# Substitutions in an antibody Fv designed against Sm D3

The binder covered a surface of small nuclear ribonucleoprotein Sm D3, from Pichiaceae, made up of a helix near the N-terminus, a strand late in the chain and the helical stretch that follows it. All structures and binding changes described here were predictions of a computational model rather than experimental observations.

Target sequence: MGISVPIKLLNEAQGHIISLELNNGISYRGKLIEAEDNMNVQLKDVVVIGKDGSTQKASQVYIRGSQIQFFSLPEILVHAPMFETSKGQVSKKN

Starting design: VH: EVQLVQSGAEVKKPGASVKVSCKASGYNFTESVLHWVRQAPGQGLEWIGGILIIRDATKYRRKFQGRVTMTADTSTSTVYMELSSLRSEDTAVYYCTRLANPTEGGGSAYWGQGTLVTVSS VL: DVQVTQSPSSLSASVGDRVTITCRSSQSLQNEYGLNLLSWYLHKPGKAPQLLIYGASNRASGVPDRFSGSGSGTDFTLTISSLQPEDFATYYCLQQGKAPYTFGQGTKVEIK

A model of the two together, with the target as the first chain:
């Protein structure tokens, strides 16, 4: 199953908490330390979520892109431009 | 389980204000964007505006600029939309929503149950 | 502002029919990352809208395989390969390429 997230966007998520789900249904949530061009990723301070909802912790995890079904990246990476002005500022409340 | 639960129906007179609440649960509220969308009788869906909660930043459709205020209370995970100077054409069902996010690979959107606001003399 | 125009405004179809709805944007909805910021929603009276397709072509969680989306840039299509009784609804495209976000005017799908 291909990943729909562009590598450029994934790279901008470095330093953020992300989630991902593997083809086998296991999910990972942790800080994205590095993303490779082939979508391999390294996460830190990870919570591993089993298909049954059980959780385990890991300090670091390396995950091959071929095992990843999809990513969930921070909404701020996509929505922030909507709140910016022509001067590059986030839009003010009215 | 992600839920957006809105406050109940309101009946208002022209010129009044209404404040609709939307309590979120089951996801990372603070780092999200919530939007308000309405549907007047016999009409399509209309985006009103959105709030980027962590920045307390808002964007409104121009026709609502000056009449709408969106705020968030992170301690209760609740967003509010206040619409002032109500007119009869503001009669609609108002939805809070976490619209589809193309960066979220599982593809989910969440909508509140809707709040009917009726403006009549 | 970005305008989106749906076609048709309404249609009548039988169960099992292939249904095609188009959405045309006045500006490209492709962002700097190559994502097409166009979604399709289903809306039934008395219920909240339901996401069908995001990113022009990706099926949302729990959405049946008969729903598919295609297109890029300015021209987008929602296809229902075999219409089912539960598919009677109004369908909306939503552009999220540039605020203010705008919905198409809607396409009402009715049974013959």
């Amino acid at each position: 199953m291909g990943i729909s997230v562009p590598i450029k966007l994934l790279n901008e998520a470095q330093g953020h908490i992300i989630s991902l789900e593997l083809n086998n249904g296991i999910s990972y949530r942790g800080k994205l330390i590095e993303a490779e061009d082939n979508m391999n990723v390294q996460l830190k301070d990870v919570v591993v979520i089993g298909k049954d909802g059980s959780t385990q912790k890991a300090s670091q995890v390396y995950i091959r892109g071929s095992q990843i079904q999809f990513f969930s990246l921070p909404e701020i990476l996509v929505h922030a431009p909507m709140f910016e002005t022509s001067k590059g500022q986030v839009s003010k409340k009215n | 389980e992600v839920q957006l639960v809105q406050s109940g129906a309101e009946v208002k007179k022209p010129g009044a204000s209404v404040k609709v609440s939307c309590k979120a649960s089951g996801y990372n509220f603070t780092e999200s964007v919530l939007h308000w969308v309405r549907q007047a009788p016999g009409q399509g869906l209309e985006w009103i505006g959105g709030i980027l909660i962590i920045r307390d930043a808002t964007k409104y459709r121009r026709k609502f600029q000056g009449r709408v205020t969106m705020t968030a209370d992170t301690s209760t995970s609740t967003v509010y939309m206040e619409l002032s100077s109500l007119r009869s054409e503001d009669t609609a069902v108002y939805y809070c929503t976490r619209l589809a996010n193309p960066t979220e690979g599982g593809g989910s959107a969440y909508w509140g149950q809707g709040t009917l606001v009726t403006v009549s003399s | 502002d970005v305008q989106v125009t749906q076609s048709p405004s309404s249609l009548s179809a039988s169960v099992g029919d292939r249904v095609t709805i188009t959405c045309r944007s006045s500006q490209s909805l492709q962002n700097e990352y190559g994502l097409n910021l166009l979604s399709w929603y289903l809306h039934k009276p008395g219920k909240a809208p339901q996401l069908l397709i995001y990113g022009a072509s990706n099926r949302a969680s729990g959405v049946p395989d008969r729903f598919s989306g295609s297109g890029s840039g300015t021209d987008f299509t929602l296809t229902i390969s075999s219409l089912q009784p539960e598919d009677f609804a109004t369908y909306y495209c939503l552009q999220q390429g540039k605020a203010p976000y705008t919905f198409g005017q809607g396409t009402k799908v009715e049974i013959k």

Numbering is sequential along each chain, not by an antibody scheme. In the starting design, CDR-H3 formed backbone hydrogen bonds with target F71 and L73 and a salt bridge with target E75. Both binder chains met the hydrophobic target residues M82 and F83, while CDR-L1 lay against target P6, K8, L9 and E12. Each trial was built on and compared with the baseline, the best design up to that point.

## 1. Heavy-chain G105P

Heavy-chain G105, in CDR-H3, shared a backbone hydrogen bond with target F71. Its substitution with proline was predicted to be neutral for binding, and the starting design remained the baseline. Proline, which has no amide hydrogen to donate, lost that bond but rested against target F70, while heavy-chain E104 gained a hydrogen bond to target S72. The gains and the loss may have cancelled out.

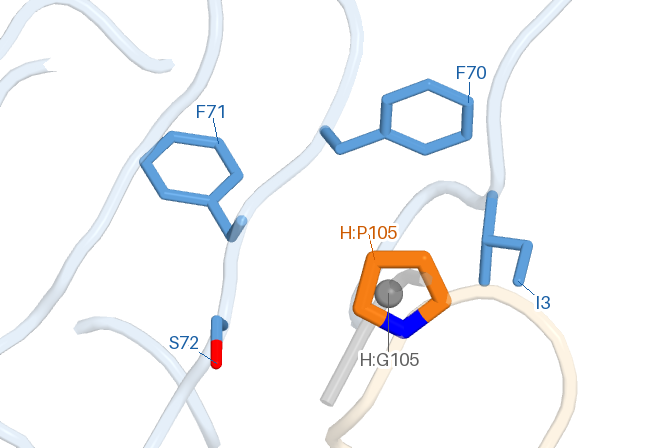
Heavy-chain G105P, with the old residue in gray, the new one in orange and target I3, F70, F71 and S72 in blue. Dashes in these pictures mark polar contacts in a single prediction; a bond that most other predictions lack is treated as absent in the text.

## 2. Heavy-chain G106Y

The next CDR-H3 residue, heavy-chain G106, only grazed target F70. For binding to the target, G106Y was computed to be neutral, and it was not kept. The tyrosine lay against F70 and hydrogen-bonded to target E21. These contacts perhaps only repaid the cost of ordering a large side chain on a flexible loop.

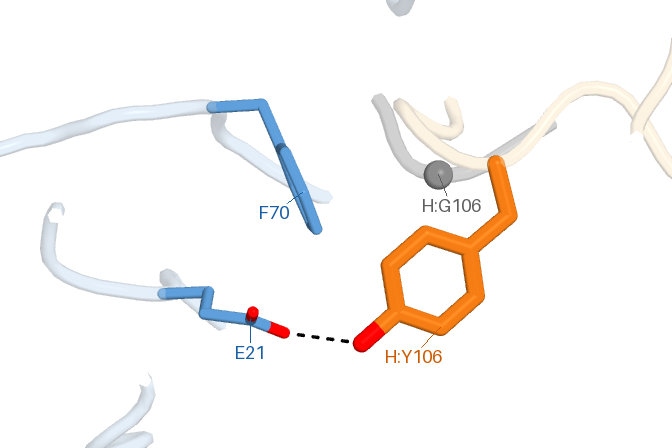
Heavy-chain G106Y with target E21 and F70.

## 3. Heavy-chain T103V and G105E

In CDR-H3, heavy-chain T103 touched target L9, L73 and V78 and bonded to the L73 backbone through both its backbone and its hydroxyl. Heavy-chain G105 bonded to target F71. The T103V/G105E variant was predicted to keep about the same affinity, so the baseline stood.

Valine, similar in shape to threonine, preserved all but the hydroxyl's bond. The glutamate exchanged the F71 bond for contact with target F70 and a backbone hydrogen bond to target S72. This trial could not separate the two effects.

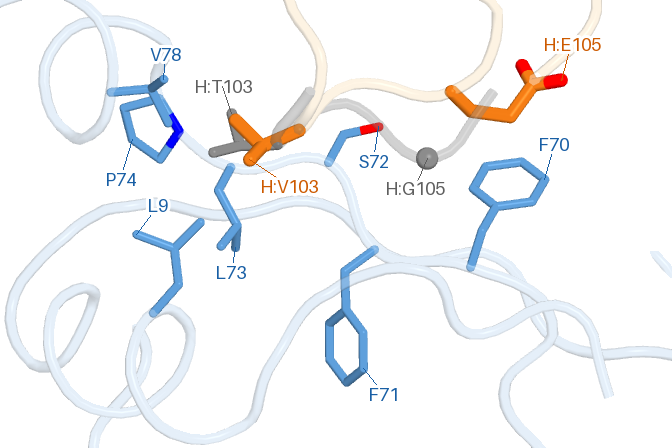
Heavy-chain T103V and G105E with target L9, F70, F71, S72, L73, P74 and V78.

## 4. Light-chain G97L

Light-chain G97, in CDR-L3, had no lasting contact with the target. The change to leucine was modelled as stabilizing for binding, and the variant became the baseline.

The leucine made no consistent target contact either. Elsewhere, heavy-chain I54 met target V90, and heavy-chain R55 gained hydrogen bonds to target T85 and the S86 backbone, all in the target's C-terminal tail. Light-chain Y101 lost its hydrogen bond to target H79. The benefit was presumably indirect, perhaps from a firmer CDR-L3 adjusting the loops around it.

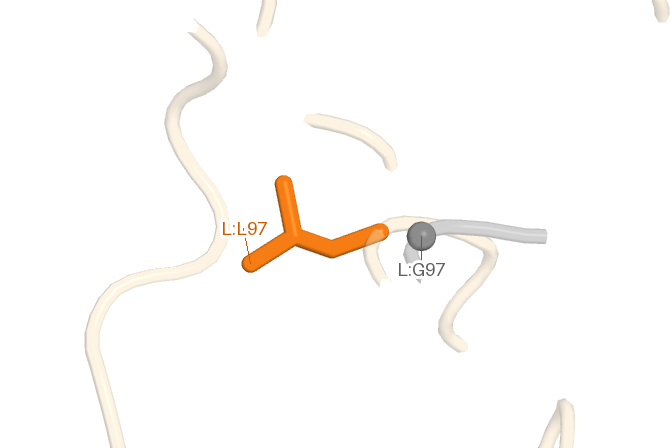
Light-chain G97L, with no target residue near enough to be drawn.

## 5. Heavy-chain D56T

Heavy-chain D56, in CDR-H2, had no regular partner on the target. For binding, D56T was predicted to be detrimental, and it was dropped. Threonine found no partner either, and the neighboring heavy-chain I54 and R55 lost their tail contacts with target V90, T85 and S86. The aspartate may have helped to shape this loop.

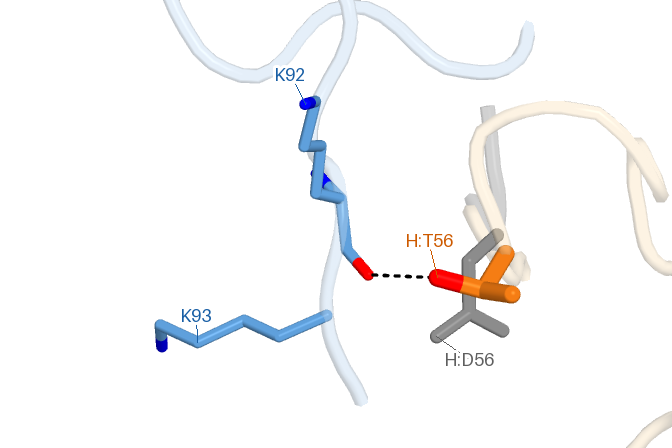
Heavy-chain D56T with target K92 and K93.

## 6. Heavy-chain G107D

Heavy-chain G107 sat in CDR-H3 without a persistent target contact. The G107D variant suffered a large loss of predicted affinity and was set aside. It could not be placed reliably on the target, so no contacts explained the loss. The loop may have needed glycine's small size or backbone freedom here.

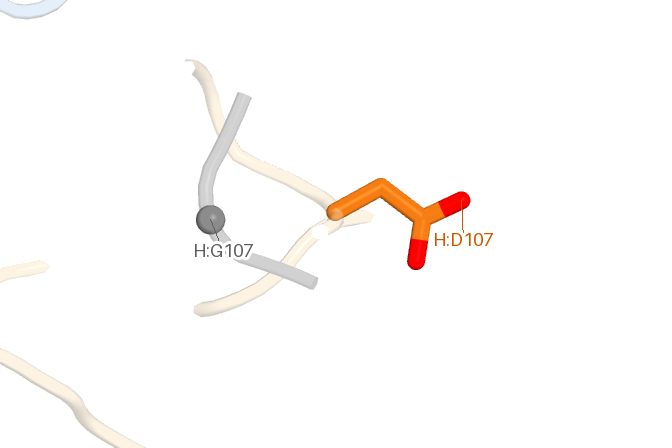
Heavy-chain G107D laid onto the baseline's pose, with no target residue near enough to be drawn.

## 7. Heavy-chain G50A

Heavy-chain G50, in CDR-H2, lightly brushed target F83. The computed verdict on alanine was destabilizing for binding, and glycine stayed. The added methyl made only marginal contact with target M82 and F83. Light-chain E32 and Y101 gained hydrogen bonds to target K8 and H79, respectively, but heavy-chain I54 and R55 lost tail contacts. Even this small addition may have nudged CDR-H2 out of position.

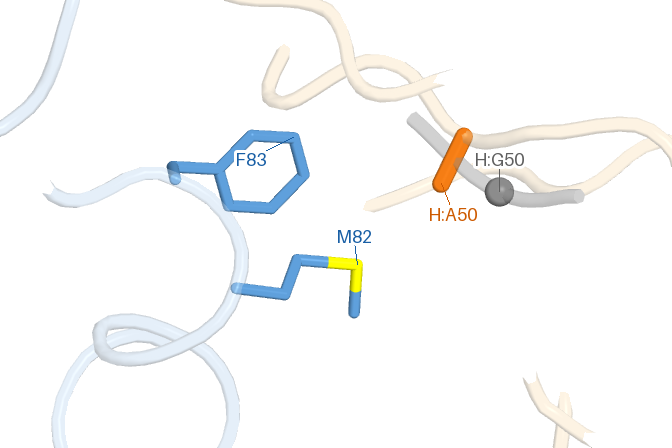
Heavy-chain G50A with target M82 and F83.

## 8. Heavy-chain R55A and light-chain Y33N

Heavy-chain R55, in CDR-H2, lay against target I76 and V90 and hydrogen-bonded to T85, S86 and G88. Light-chain Y33, in CDR-L1, covered target P6, K8, L9 and E12 and hydrogen-bonded to K87. For binding to the target, R55A with Y33N was predicted to be strongly detrimental, and neither was kept.

No dependable structure of the complex emerged. Shortening two large, well-connected side chains probably removed both packing and hydrogen bonds, though the share of each substitution was unknown.

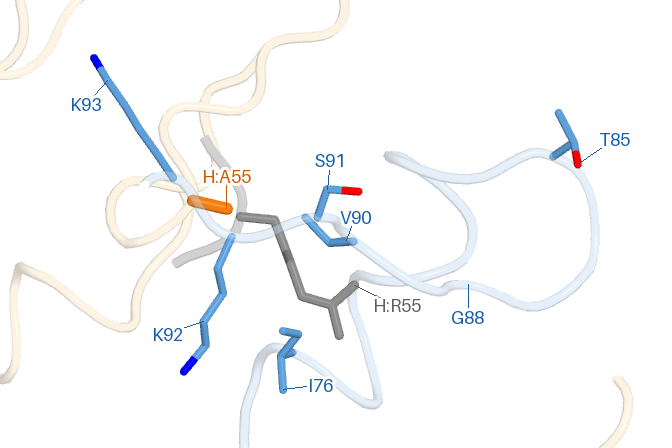
Heavy-chain R55A with target I76, T85, G88 and V90 through K93.

## 9. Heavy-chain G105E

Heavy-chain G105, still bonded to the backbone of target F71, was changed to glutamate, this time alone. The variant was predicted to lose affinity and was discarded.

Glutamate touched target F70 but gave up the F71 bond. New contacts formed from heavy-chain H35 to target M82 and from light-chain E32 and L37 to target K8 and V78, while heavy-chain I54 and R55 lost tail contacts. The baseline of trial 3 had lacked those tail contacts, which might explain why glutamate seemed better tolerated there.

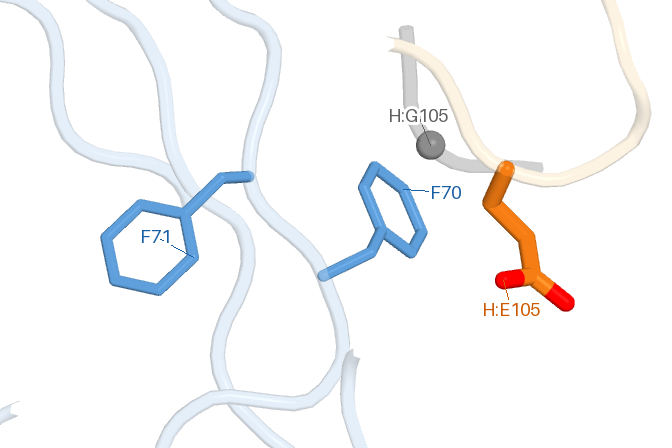
Heavy-chain G105E with target F70 and F71.

## 10. Heavy-chain V33T and I53Y

Heavy-chain V33, in CDR-H1, sat against target H79 and F83, while heavy-chain I53, in CDR-H2, had no stable target contact. Together, V33T and I53Y were modelled as destabilizing for binding, leaving the baseline unchanged.

Threonine hydrogen-bonded to target E75 and touched M82 and F83, whereas the tyrosine did not engage. The binder shifted, bringing heavy-chain H35 onto target M82 but breaking CDR-H2 contacts with target I76, V90 and T85. The rearrangement apparently cost more than the new bonds returned, and either substitution could have caused it.

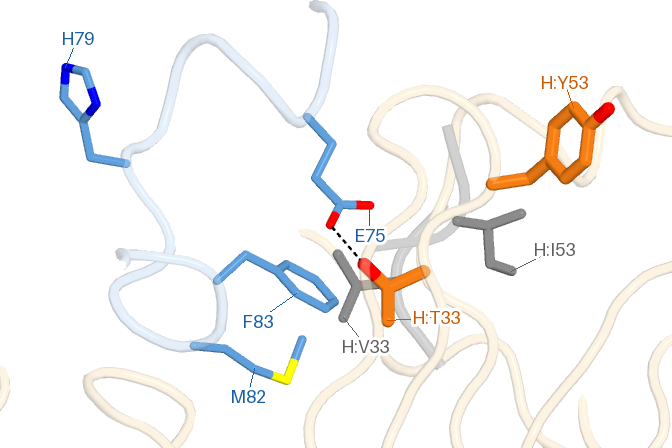
Heavy-chain V33T and I53Y with target E75, H79, M82 and F83.

## 11. Heavy-chain N101P

Heavy-chain N101, in CDR-H3, leaned on target E75 and hydrogen-bonded to it. For binding, N101P was computed to be highly detrimental, and it was rejected. The variant's position on the target was uncertain. Proline lacks asparagine's polar side chain and restricts the backbone, so it may have both removed the bond and distorted the loop.

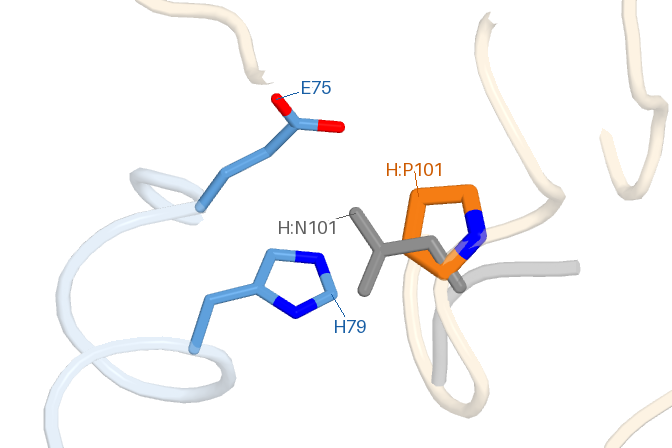
Heavy-chain N101P with target E75 and H79.

## 12. Heavy-chain K59L

Heavy-chain K59, in CDR-H2, lay across target M82 and F83. The K59L variant lost predicted affinity and was not carried forward. Leucine kept both contacts and reached target S86, but heavy-chain I54 and R55 lost tail contacts. Lysine's long carbon chain probably already served this hydrophobic patch, and a branched replacement may have disturbed the nearby tail.

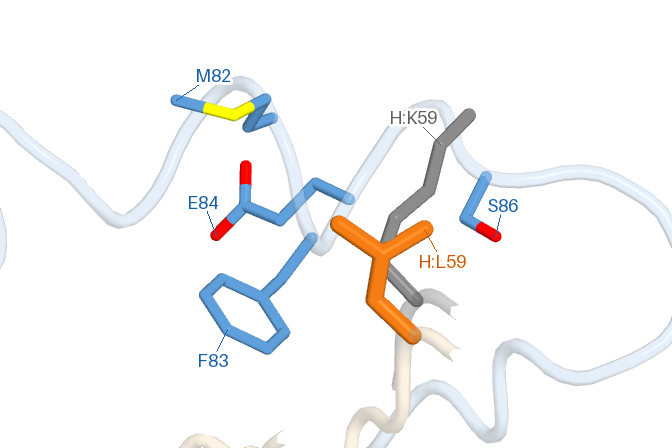
Heavy-chain K59L with target M82, F83, E84 and S86.

## 13. Heavy-chain R98I

Heavy-chain R98, at the base of CDR-H3, formed the salt bridge with target E75. Replacing it with isoleucine was predicted to be severely destabilizing for binding, and arginine stayed. The model gave no trustworthy bound arrangement. A short, nonpolar side chain cannot pair with a carboxylate, so the missing salt bridge was a likely cause.

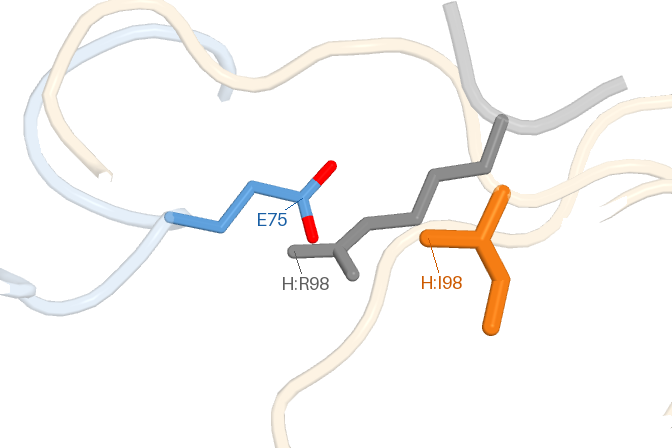
Heavy-chain R98I with target E75.

## 14. Heavy-chain P102Y and light-chain Y101T

Heavy-chain P102, in CDR-H3, contacted target V78, and light-chain Y101, in CDR-L3, contacted target M82. For binding to the target, P102Y with Y101T was predicted to be beneficial, and both entered the baseline.

The new tyrosine lay against target H79 and bonded to it through its backbone, while the threonine only skimmed M82. As the binder shifted, heavy-chain H35, L52 and T103 picked up target M82, A80 and P74, respectively, and heavy-chain V33, L52 and I54 let go of target H79, I76 and V90. Adding a ring beside H79 and removing one beside M82 may have seated the helical stretch better, but neither substitution was tested alone.

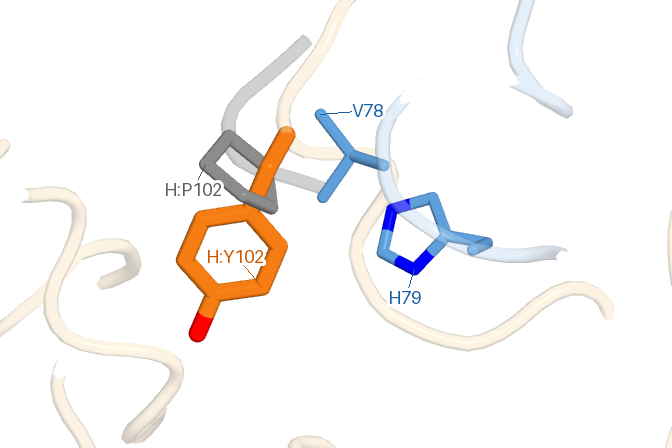
Heavy-chain P102Y with target V78 and H79.

## 15. Light-chain A99M

Light-chain A99, in CDR-L3, now scarcely reached target M82. The A99M variant was computed to lose affinity and was dropped. Methionine pressed against target M82 and F83, and heavy-chain A57 also met F83, but heavy-chain H35 lost M82. The longer side chain may have competed with H35 for the same target residue.

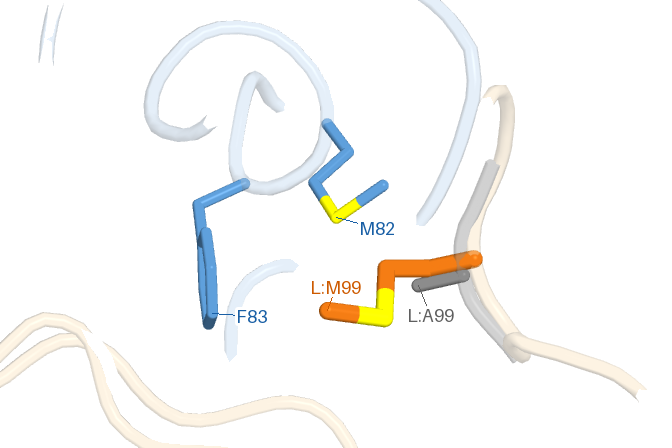
Light-chain A99M with target M82 and F83.

## 16. Heavy-chain L52I and R98N

Heavy-chain L52, in CDR-H2, touched target A80 and F83, and heavy-chain R98 paired with target E75. The modelled verdict on L52I with R98N was destabilizing for binding, and the baseline held.

Isoleucine kept leucine's contacts, but asparagine hardly reached E75. Heavy-chain Y27 gained a hydrogen bond to E75, and heavy-chain V33 and H35 met target H79 and F83. As in trial 13, losing the salt bridge was the likely cost, although L52I could also have contributed.

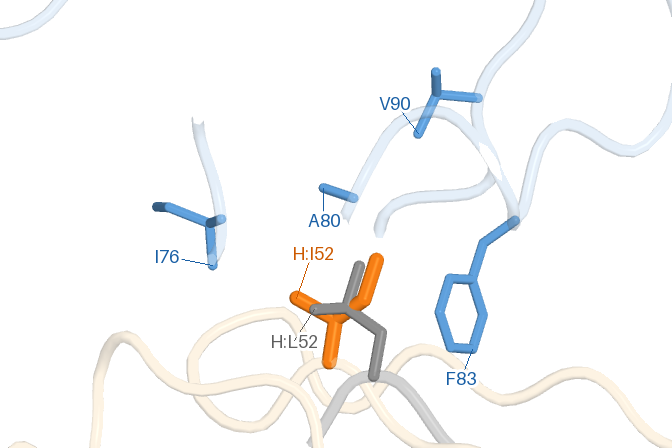
Heavy-chain L52I with target I76, A80, F83 and V90.

## 17. Heavy-chain D56W and light-chain T101F

Heavy-chain D56 made glancing contact with target K92, as did light-chain T101 with target M82. The D56W/T101F variant was predicted to lose a great deal of affinity and was discarded.

Tryptophan found no regular target partner. Phenylalanine settled against M82, as did heavy-chain W47 and light-chain A99, and heavy-chain A57 met target F83. These added contacts did not explain the loss. Removing the aspartate, as in trial 5, or restoring a ring beside M82 might have been responsible.

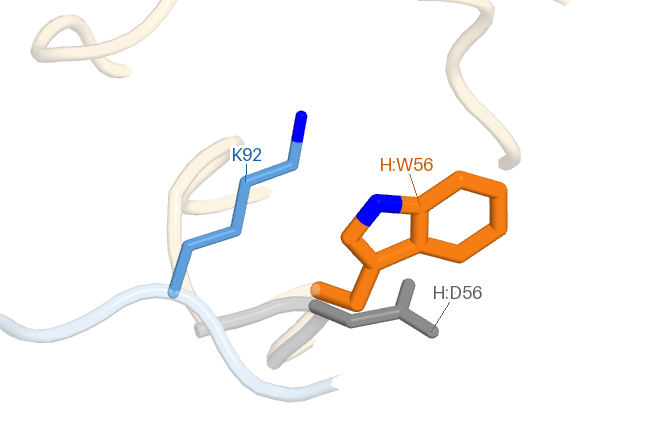
Heavy-chain D56W with target K92.

## 18. Heavy-chain G105P

Heavy-chain G105 still shared its backbone hydrogen bond with target F71. For binding on this baseline, G105P was predicted to be beneficial, and it was kept.

Proline gave up that bond and fitted against both target F70 and S72. Heavy-chain E104 hydrogen-bonded to S72, the heavy-chain A100 backbone bonded to target H79, and light-chain Y54 met target I3. The same substitution had been neutral in trial 1, so the intervening changes probably positioned CDR-H3 where a rigid residue could help.

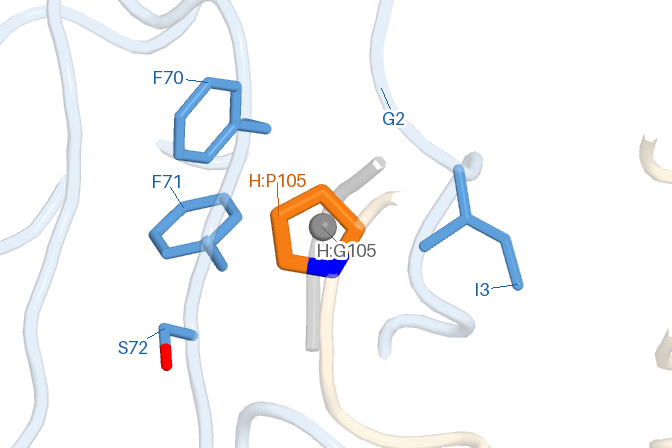
Heavy-chain G105P with target G2, I3, F70, F71 and S72.

## The final design

The best design came from trial 18 and carried light-chain G97L and Y101T with heavy-chain P102Y and G105P. Its predicted binding was far better than that of the starting design, and its interface was modelled with confidence.

Final design: VH: EVQLVQSGAEVKKPGASVKVSCKASGYNFTESVLHWVRQAPGQGLEWIGGILIIRDATKYRRKFQGRVTMTADTSTSTVYMELSSLRSEDTAVYYCTRLANYTEPGGSAYWGQGTLVTVSS VL: DVQVTQSPSSLSASVGDRVTITCRSSQSLQNEYGLNLLSWYLHKPGKAPQLLIYGASNRASGVPDRFSGSGSGTDFTLTISSLQPEDFATYYCLQQLKAPTTFGQGTKVEIK

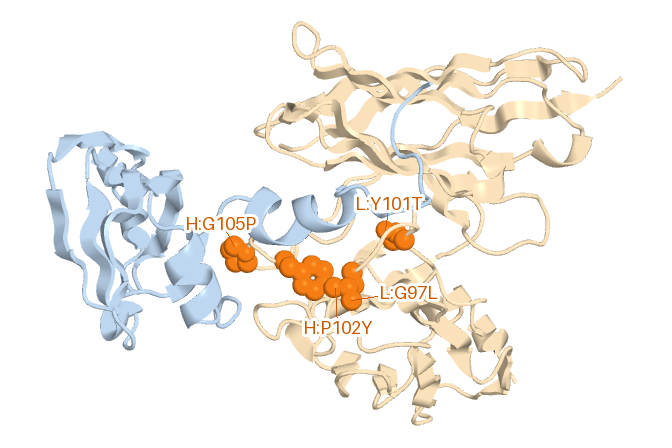
The final complex, with the target in pale blue, the binder in pale orange and the side chains that differ from the start as orange spheres.

## What the target wanted from a binder

The predictions favored an interface built around CDR-H3. In the heavy chain, this meant a positively charged R98 and a polar N101 at target E75, an aromatic Y102 against target H79, and a small branched residue such as T103 bonded to the backbone of target L73. Heavy-chain P105 suited target F70 and S72, but helped only with the other retained substitutions in place.

At target M82 and F83, the favored arrangement used moderate packing from heavy-chain V33, H35, L52 and K59, with small residues at heavy-chain 50 and light-chain 99 and 101. The preference for light-chain T101, like that for heavy-chain Y102, rested on paired substitutions. Light-chain Y33 supplied an aromatic cover for the target's N-terminal helix, and light-chain L97 appeared to help indirectly.

The predictions argued against removing the salt bridge, placing proline at heavy-chain 101, replacing heavy-chain D56, putting aspartate at heavy-chain 107, or shortening heavy-chain R55 and light-chain Y33 together. They also disfavored extra bulk around target M82, where added contacts repeatedly came with weaker predicted binding.